An isoleucine stands out among the polar and charged side chains on a largely helical surface of our target, the sporulation initiation factor Spo0A C-terminal domain-containing protein from Flavonifractor plautii.

The target sequence is: MTNFTLSPTFDAANASQKAELLLRRLGVRRNLVGFDYTVYMSVQVAANPSSLQLITKRLYRETAKQFHTTSIAVERAVRTVIGDCWKLEDHSLLDTLAGRRLTRSPSNSVFIDLVAGYLRYPLS

The starting design, a 94-residue helical minibinder, is: SEYEELLEEAKEELLERLREAFAERGISAEIQENIIIAVEILAGFDDFEEFEEDIEELREMLTKQGLGEELREPLENFEKAWKKMIEKREAERQ

Modelled complex:
Amino acid sequence: MTNFTLSPTFDAANASQKAELLLRRLGVRRNLVGFDYTVYMSVQVAANPSSLQLITKRLYRETAKQFHTTSIAVERAVRTVIGDCWKLEDHSLLDTLAGRRLTRSPSNSVFIDLVAGYLRYPLS
Amino acid sequence: SEYEELLEEAKEELLERLREAFAERGISAEIQENIIIAVEILAGFDDFEEFEEDIEELREMLTKQGLGEELREPLENFEKAWKKMIEKREAERQ
Repeated sequence: MTNFTLSPTFDAANASQKAELLLRRLGVRRNLVGFDYTVYMSVQVAANPSSLQLITKRLYRETAKQFHTTSIAVERAVRTVIGDCWKLEDHSLLDTLAGRRLTRSPSNSVFIDLVAGYLRYPLS
Repeated sequence: SEYEELLEEAKEELLERLREAFAERGISAEIQENIIIAVEILAGFDDFEEFEEDIEELREMLTKQGLGEELREPLENFEKAWKKMIEKREAERQ
């Protein structure tokens, strides 16, 4: 049971842990390099939602700097994470996060937004 | 702007040449998608230093597929168009 009832206060202290647990529940292999990238990006978007609008101009680049890689590699690695979630025959948890039944695999920005939303408004 | 249109034209020529090369070489769908998306990411950059780092990765991806020389000219044209667009934008901000 959560105690958040009015204006949610973003809790950066455990947001990364929550994102990690969610990705594991979604079926993402922990050994994918994109696992950590997705956690980082989702925490950034949860803390500052406007950063999602700049995913190609800033968010991939900031993640690439954080992990000493390239924006191209970050984008590819996040797509691989989404692939793990999508190849489960039952992607009902992903549908629940989206609030609807998904008929196509989500884009990187849609997926990051779903995870960031979860971090801002934890389920009970 | 006229430079944004020229960049779009150079990008589309590069993509067309890539698709032709992919069809001839039987390159896997996964690798094709990675290369195409890399071109789109590069087209959206607005920073010379970060563009230079990422375009080197695209060159390496093409070289691994044996496409480095075949795509050299359209890649150079794309890079040139991108740089001209950025230089124009920076000049207009001054």

All structures and effects described here are model predictions, untested by experiment. Each design applies a few swaps to the best binder so far, called the reference. Initially this is the starting design, which cannot be placed on the target with confidence.

Design 1 combines F45Q, in a binder loop, with E50D and E57D in helix 3, and it ranks lower than the start. The swaps replace an aromatic ring with an amide and shorten two acids. Neither binder has a reliable placement, so contacts cannot explain the difference.

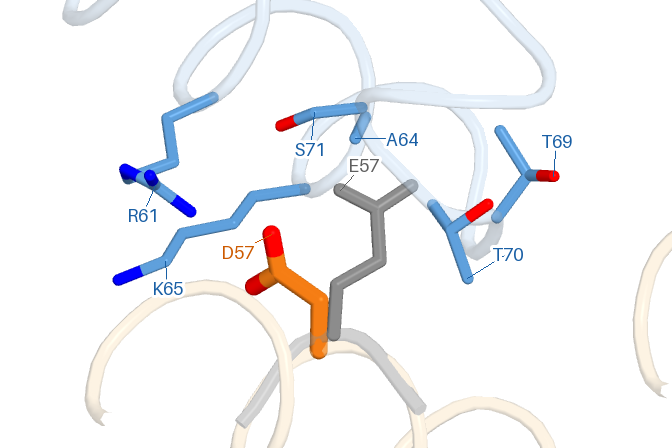
E57D near target R61, K65, T70 and S71, with the old binder overlaid on the new pose (old side chain gray, new orange, target residues blue). Dashes in these pictures mark polar contacts in a single prediction; a bond that most other predictions lack is treated as absent in the text.

Design 2, again made from the start, joins F45Q to E50N and D54H. Predicted affinity falls. Helix 3 gives up two negative charges, but the binding mode remains unresolved, as does the cause of the decline.

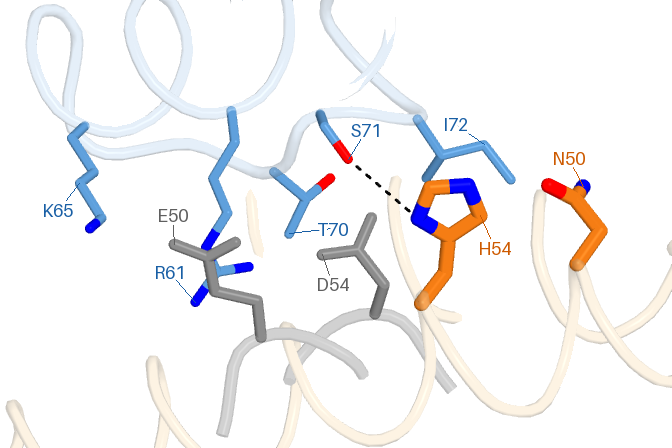
D54H and E50N with target R61, K65, T70, S71 and I72.

Design 3 pairs E33R in helix 2 with E50D and is expected to be a weaker binder. One swap reverses a charge and the other shortens an acid's reach, and no dependable interface emerges.

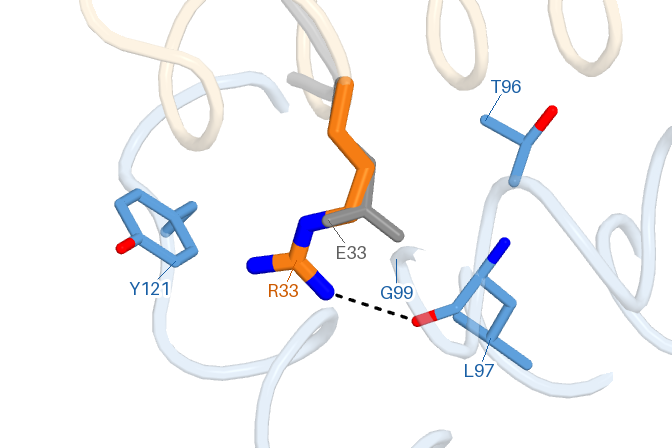
E33R near target T96, L97, G99 and Y121, with the old binder overlaid on the new pose.

With A38E and L42F, both in helix 2, design 4 ranks lower. The added charge and aromatic bulk leave its position on the target uncertain, and the start remains the reference.

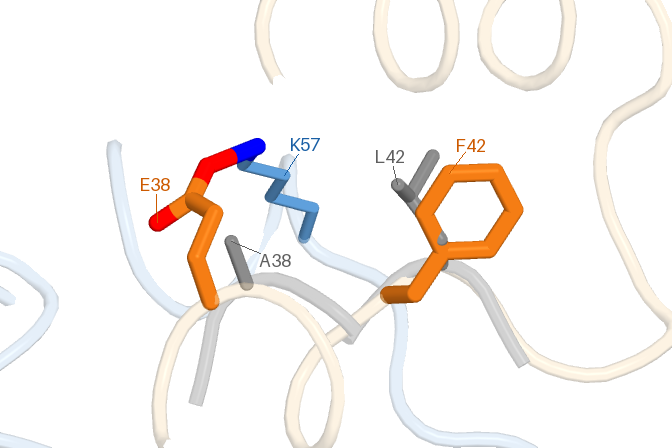
A38E and L42F near target K57, with the old binder overlaid on the new pose.

Design 5 introduces G44S, E53A and D54N, and predicted affinity rises sharply. A defined interface appears along binder helices 2 and 3. Binder S44 rests against target K57, while A53 grazes target T70. Binder N54 lies against target I72 and hydrogen-bonds to the backbone of target S71 and I72. An amide can donate as well as accept hydrogen bonds, which may suit this backbone better than aspartate does, although no swap is tested alone. This design becomes the reference.

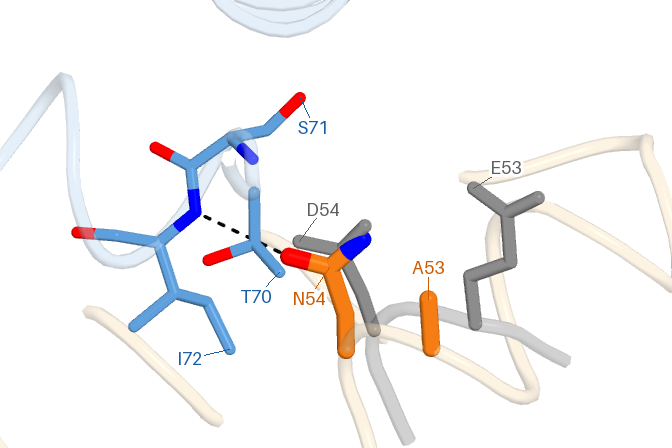
D54N and E53A beside target T70, S71 and I72.

Design 6 carries A38W and I41V and ranks far lower. In the reference, binder A38 and I41 both sit against target I72, with I41 also reaching target E75. The variant has no reliable placement. Tryptophan may overcrowd a space suited to a methyl group, while valine may leave a gap nearby.

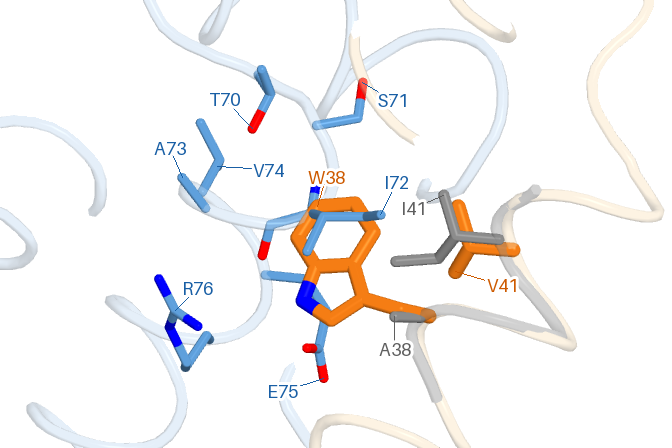
I41V and A38W overlaid on the reference pose, near target residues T70 through R76.

In design 7, N34D and E57N send predicted affinity steeply down. Binder N34 had touched target R76 and hydrogen-bonded to target R79, while binder E57 lay against target I72 and formed a salt bridge with R76. A neutral amide cannot preserve that ion pair, which may be part of why the complex becomes uncertain.

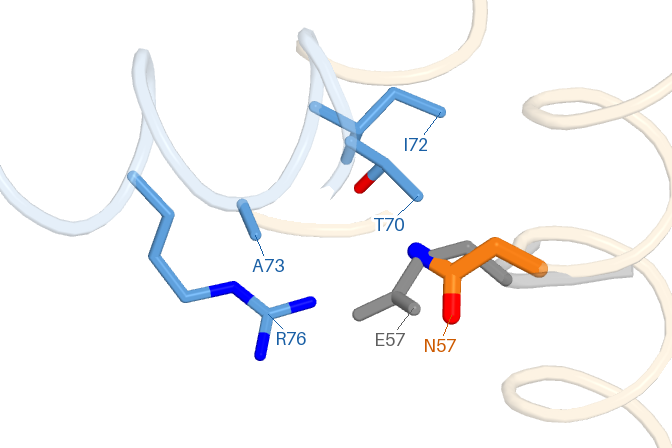
E57N with target T70, I72, A73 and R76.

Design 8, with A38I and S44D, is expected to be a much weaker binder. The original side chains meet target I72 and K57 respectively, whereas the new ones cannot be reliably located. Aspartate beside lysine looks attractive, but a branched residue at binder position 38 may disrupt the close fit, as tryptophan may have done.

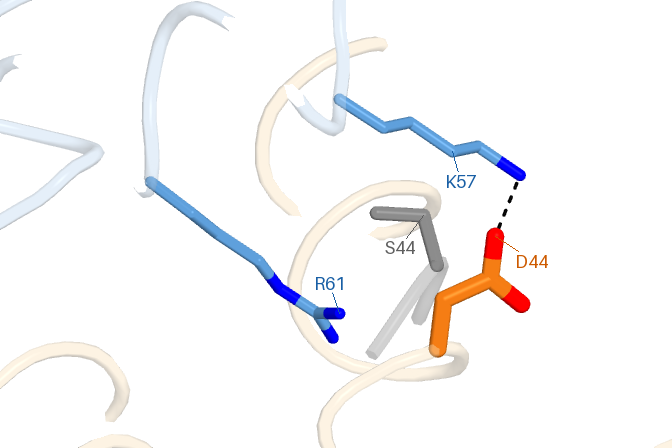
S44D with target K57 and R61.

Design 9 makes the swaps N54L and M61W in helix 3 and ranks far lower. Leucine cannot reproduce the side-chain hydrogen bonds from binder N54 to the target backbone. Tryptophan adds a rigid ring system where binder M61 only brushed target I72 and R76. Either change could account for the loss of a defined complex.

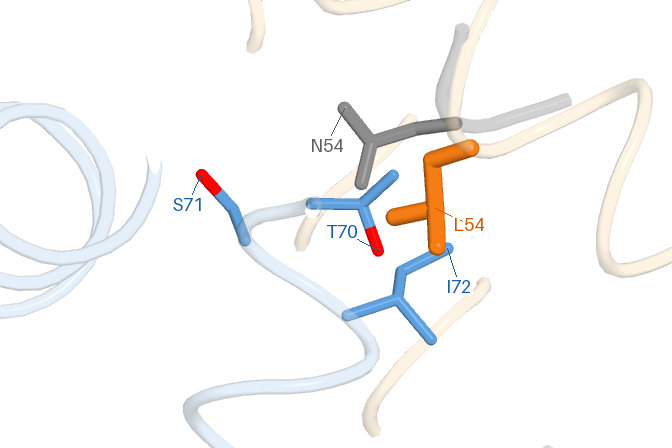
N54L overlaid on the reference pose, beside target T70, S71 and I72.

E50Y, A53Q and E57Q make up design 10, whose predicted affinity falls sharply. In the reference, binder E50 leans on target R61, A53 skims target T70 and E57 pairs with target R76. The variant finds no convincing placement, perhaps because it withdraws two acids from a basic surface.

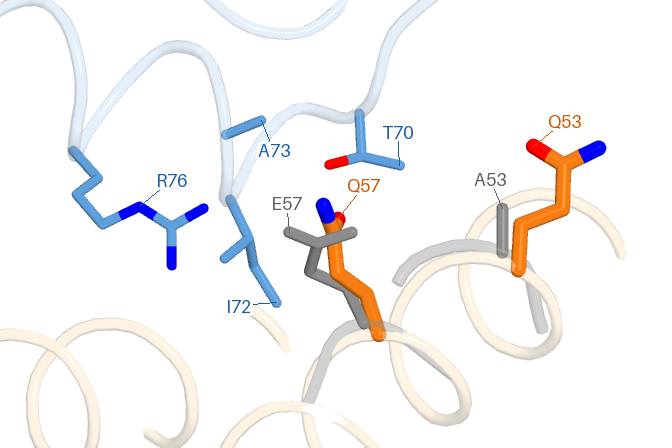
E57Q and A53Q overlaid on the reference pose, near target T70, I72, A73 and R76.

Design 11 combines E33A with A53S, and much weaker binding is expected. Alanine removes the salt bridge from binder E33 to target R79, and serine adds a hydroxyl near target T70. The resulting interface is too uncertain to separate these effects.

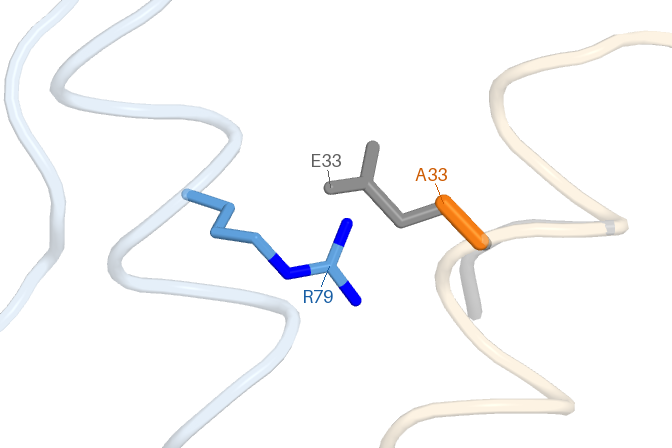
E33A overlaid on the reference pose, beside target R79.

Design 12 applies F45M and E57T to design 5, and predicted affinity rises. Binder M45 touches target S71 more lightly than phenylalanine did. Binder T57 stays against target I72 but trades the salt bridge with target R76 for a hydrogen bond to target T70. Elsewhere, binder E50 gains a hydrogen bond to target S71, and binder E33 loses its packing against target R79 while keeping the salt bridge. Threonine's compact pairing of hydroxyl and methyl may offer a fit that the earlier amides lacked. Both swaps enter the reference.

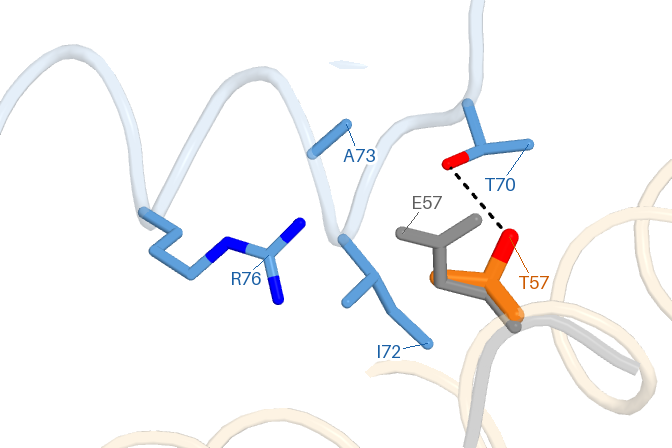
E57T with target T70, I72, A73 and R76.

Design 13, carrying I27L and E33G, ranks far lower and loses its defined placement. Binder I27 lies in a loop with no lasting target contact, whereas E33 pairs with target R79. Glycine removes that charge and tends to loosen helices, but an indirect effect of the loop swap is also possible.

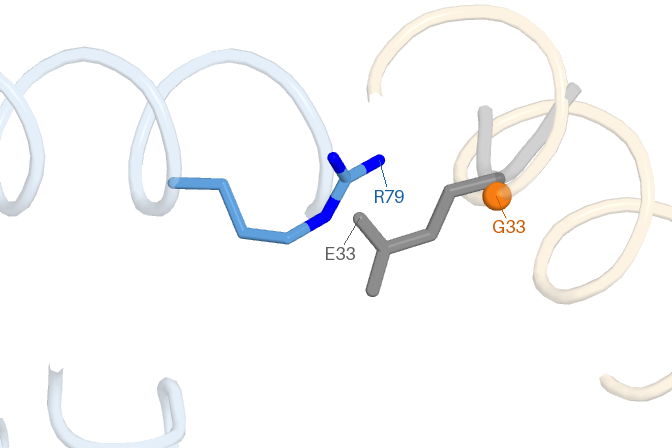
E33G overlaid on the reference pose, beside target R79.

Design 14 brings together N34E, L58F and E79K and is expected to be a stronger binder. Where binder N34 touched target R76 and hydrogen-bonded to target R79, E34 lies along R79. Binder position 58 still only grazes target I72, and binder position 79, in helix 4, has no steady contact before or after.

Neighboring contacts shift too. Binder E50 exchanges its hydrogen bond to target S71 for a salt bridge with target K65, binder I41 gains contact with S71, and packing against target R79 passes from binder I37 to E33. Better charge matching plausibly contributes, and all three swaps are carried forward.

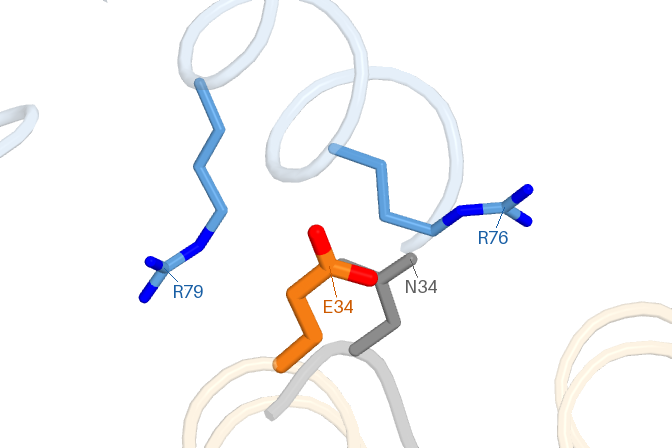
N34E with target R76 and R79.

Design 15 uses E33G and I37A and ranks higher, becoming the reference. Binder G33 hydrogen-bonds to target R79 through its backbone, replacing the side-chain salt bridge, and binder A37 keeps the contact that isoleucine made with target E75. Smaller side chains may let helix 2 approach more closely. Since E33G also appears in design 13, its effect probably depends on its company, here including binder A37 and the acidic E34.

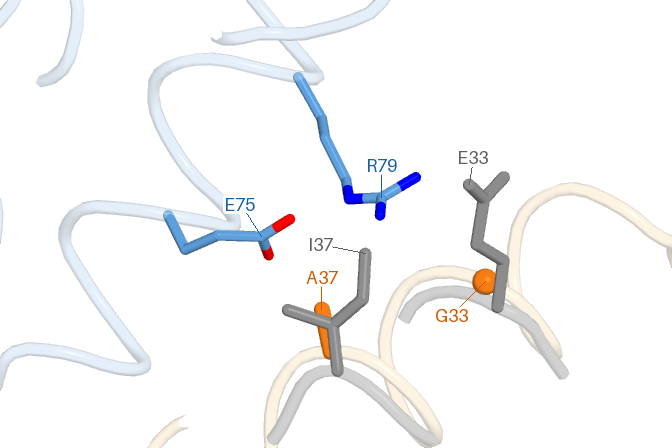
I37A and E33G with target E75 and R79.

In design 16, the swaps are T57E, K84E and R93A, and predicted affinity drops steeply. The complex is no longer well defined. Binder K84 and R93, in helix 4, had no steady target contacts, so suspicion falls on losing T57, which hydrogen-bonded to target T70 and rested on target I72.

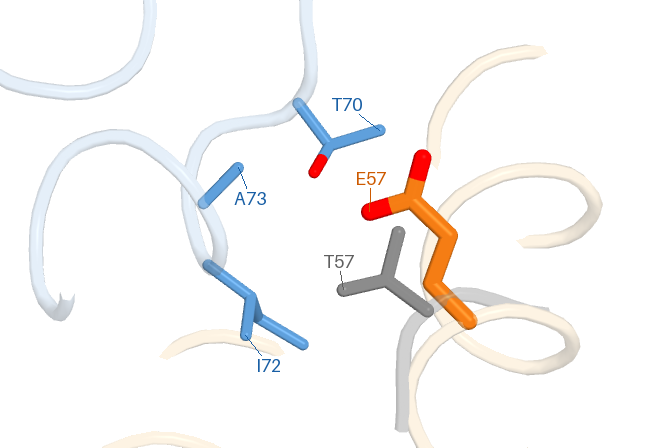
T57E overlaid on the reference pose, near target T70, I72 and A73.

Design 17 pairs T57E with E13A and ranks far lower, again without a reliable placement. Binder E13, in helix 1, makes no persistent contact with the target. A similar result with a different partner swap strengthens the case for threonine at binder position 57.

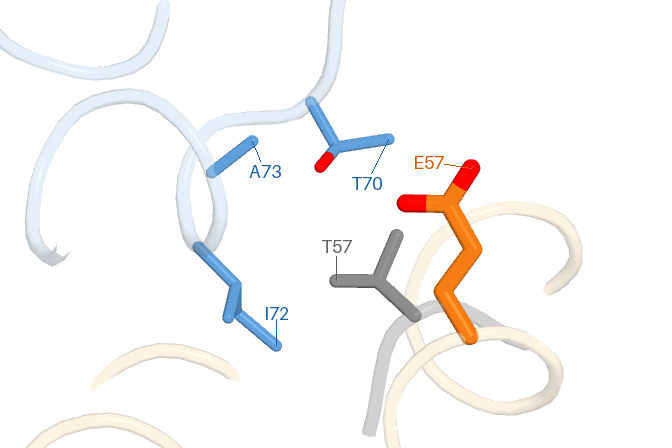
T57E beside target T70, I72 and A73, with the variant superimposed on the reference pose.

Design 18 combines E30D, E40D and T57E and is expected to bind much more weakly. In helix 2, binder position 30 still brushes target R79, while position 40 loses its faint contact with target T56. Binder E57 meets target I72 and restores the salt bridge to target R76, but the hydrogen bond to target T70 is gone. In this setting the ion pair seems a poor substitute, although T57E is never tested alone.

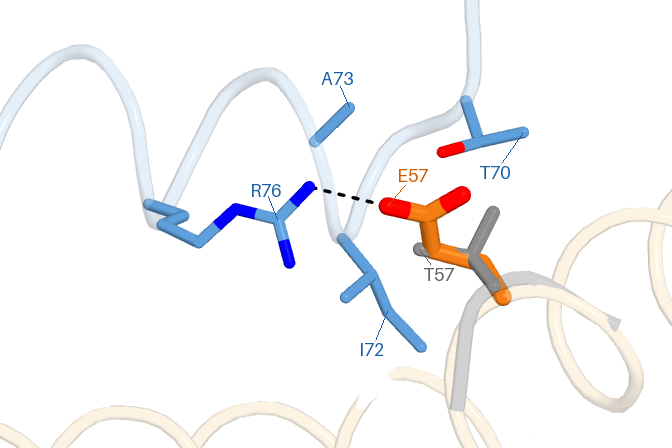
T57E with target T70, I72, A73 and R76.

With E34Q and E50N, design 19 shows a large fall in predicted affinity. In the reference, binder E34 now forms a salt bridge with target R76, and binder E50 pairs with target R61 and K65. Neutral amides cannot sustain these ion pairs, a likely reason that the variant lacks a dependable interface.

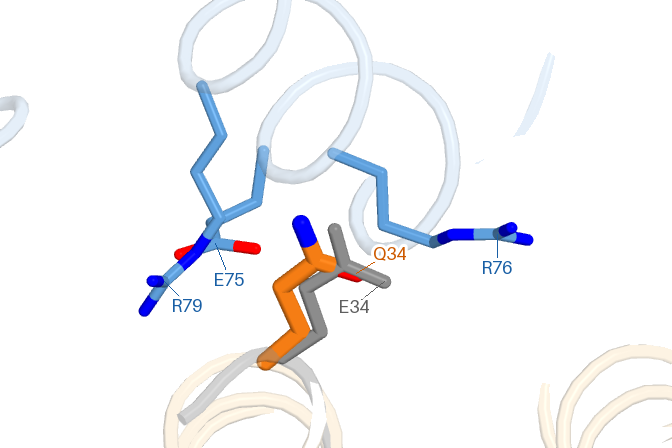
E34Q overlaid on the reference pose, near target E75, R76 and R79.

The best overall is design 15, which ranks far above the start and has a confidently predicted interface. It carries E33G, N34E, I37A, G44S, F45M, E53A, D54N, E57T, L58F and E79K.

Its sequence is: SEYEELLEEAKEELLERLREAFAERGISAEIQGEIIAAVEILASMDDFEEFEANIETFREMLTKQGLGEELREPLENFKKAWKKMIEKREAERQ

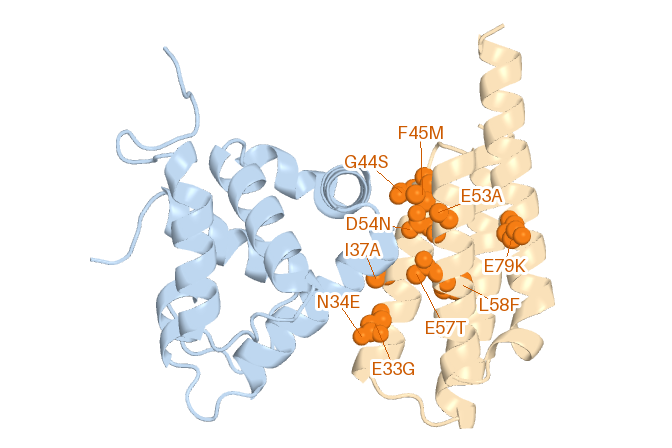
The final complex, with the target pale blue, the binder pale orange and side chains that differ from the start as orange spheres.

The predictions favor a binder that surrounds target I72 with closely fitted nonpolar groups. Binder A38, I41 and L42 supply these from helix 2, and M61 from helix 3, with I41 also reaching target Y60, S71 and E75. Beside them, compact neutral polar residues combine packing with hydrogen bonding: binder N54 engages the backbone of target S71 and I72, and binder T57 engages target T70.

Around this center, the models favor acids facing the target's basic rim. Binder E34 pairs with target R76, D46 with target R61, and E50 with target R61 and K65. Small binder residues complete the surface, with G33 at target R79, A37 at target E75 and S44 at target K57. Binder K64 remains near the like charge of target R76, a possible repulsion that no swap examines.

The binder changes to avoid, inferred from swaps made in combination, are added bulk at position 38, loss of the amide at 54, a return to glutamate at 57, and neutralizing 34 and 50 together. Not every salt bridge needs preserving, however: higher-ranking designs give up those at binder positions 33 and 57, in each case for a smaller residue with a modelled hydrogen bond.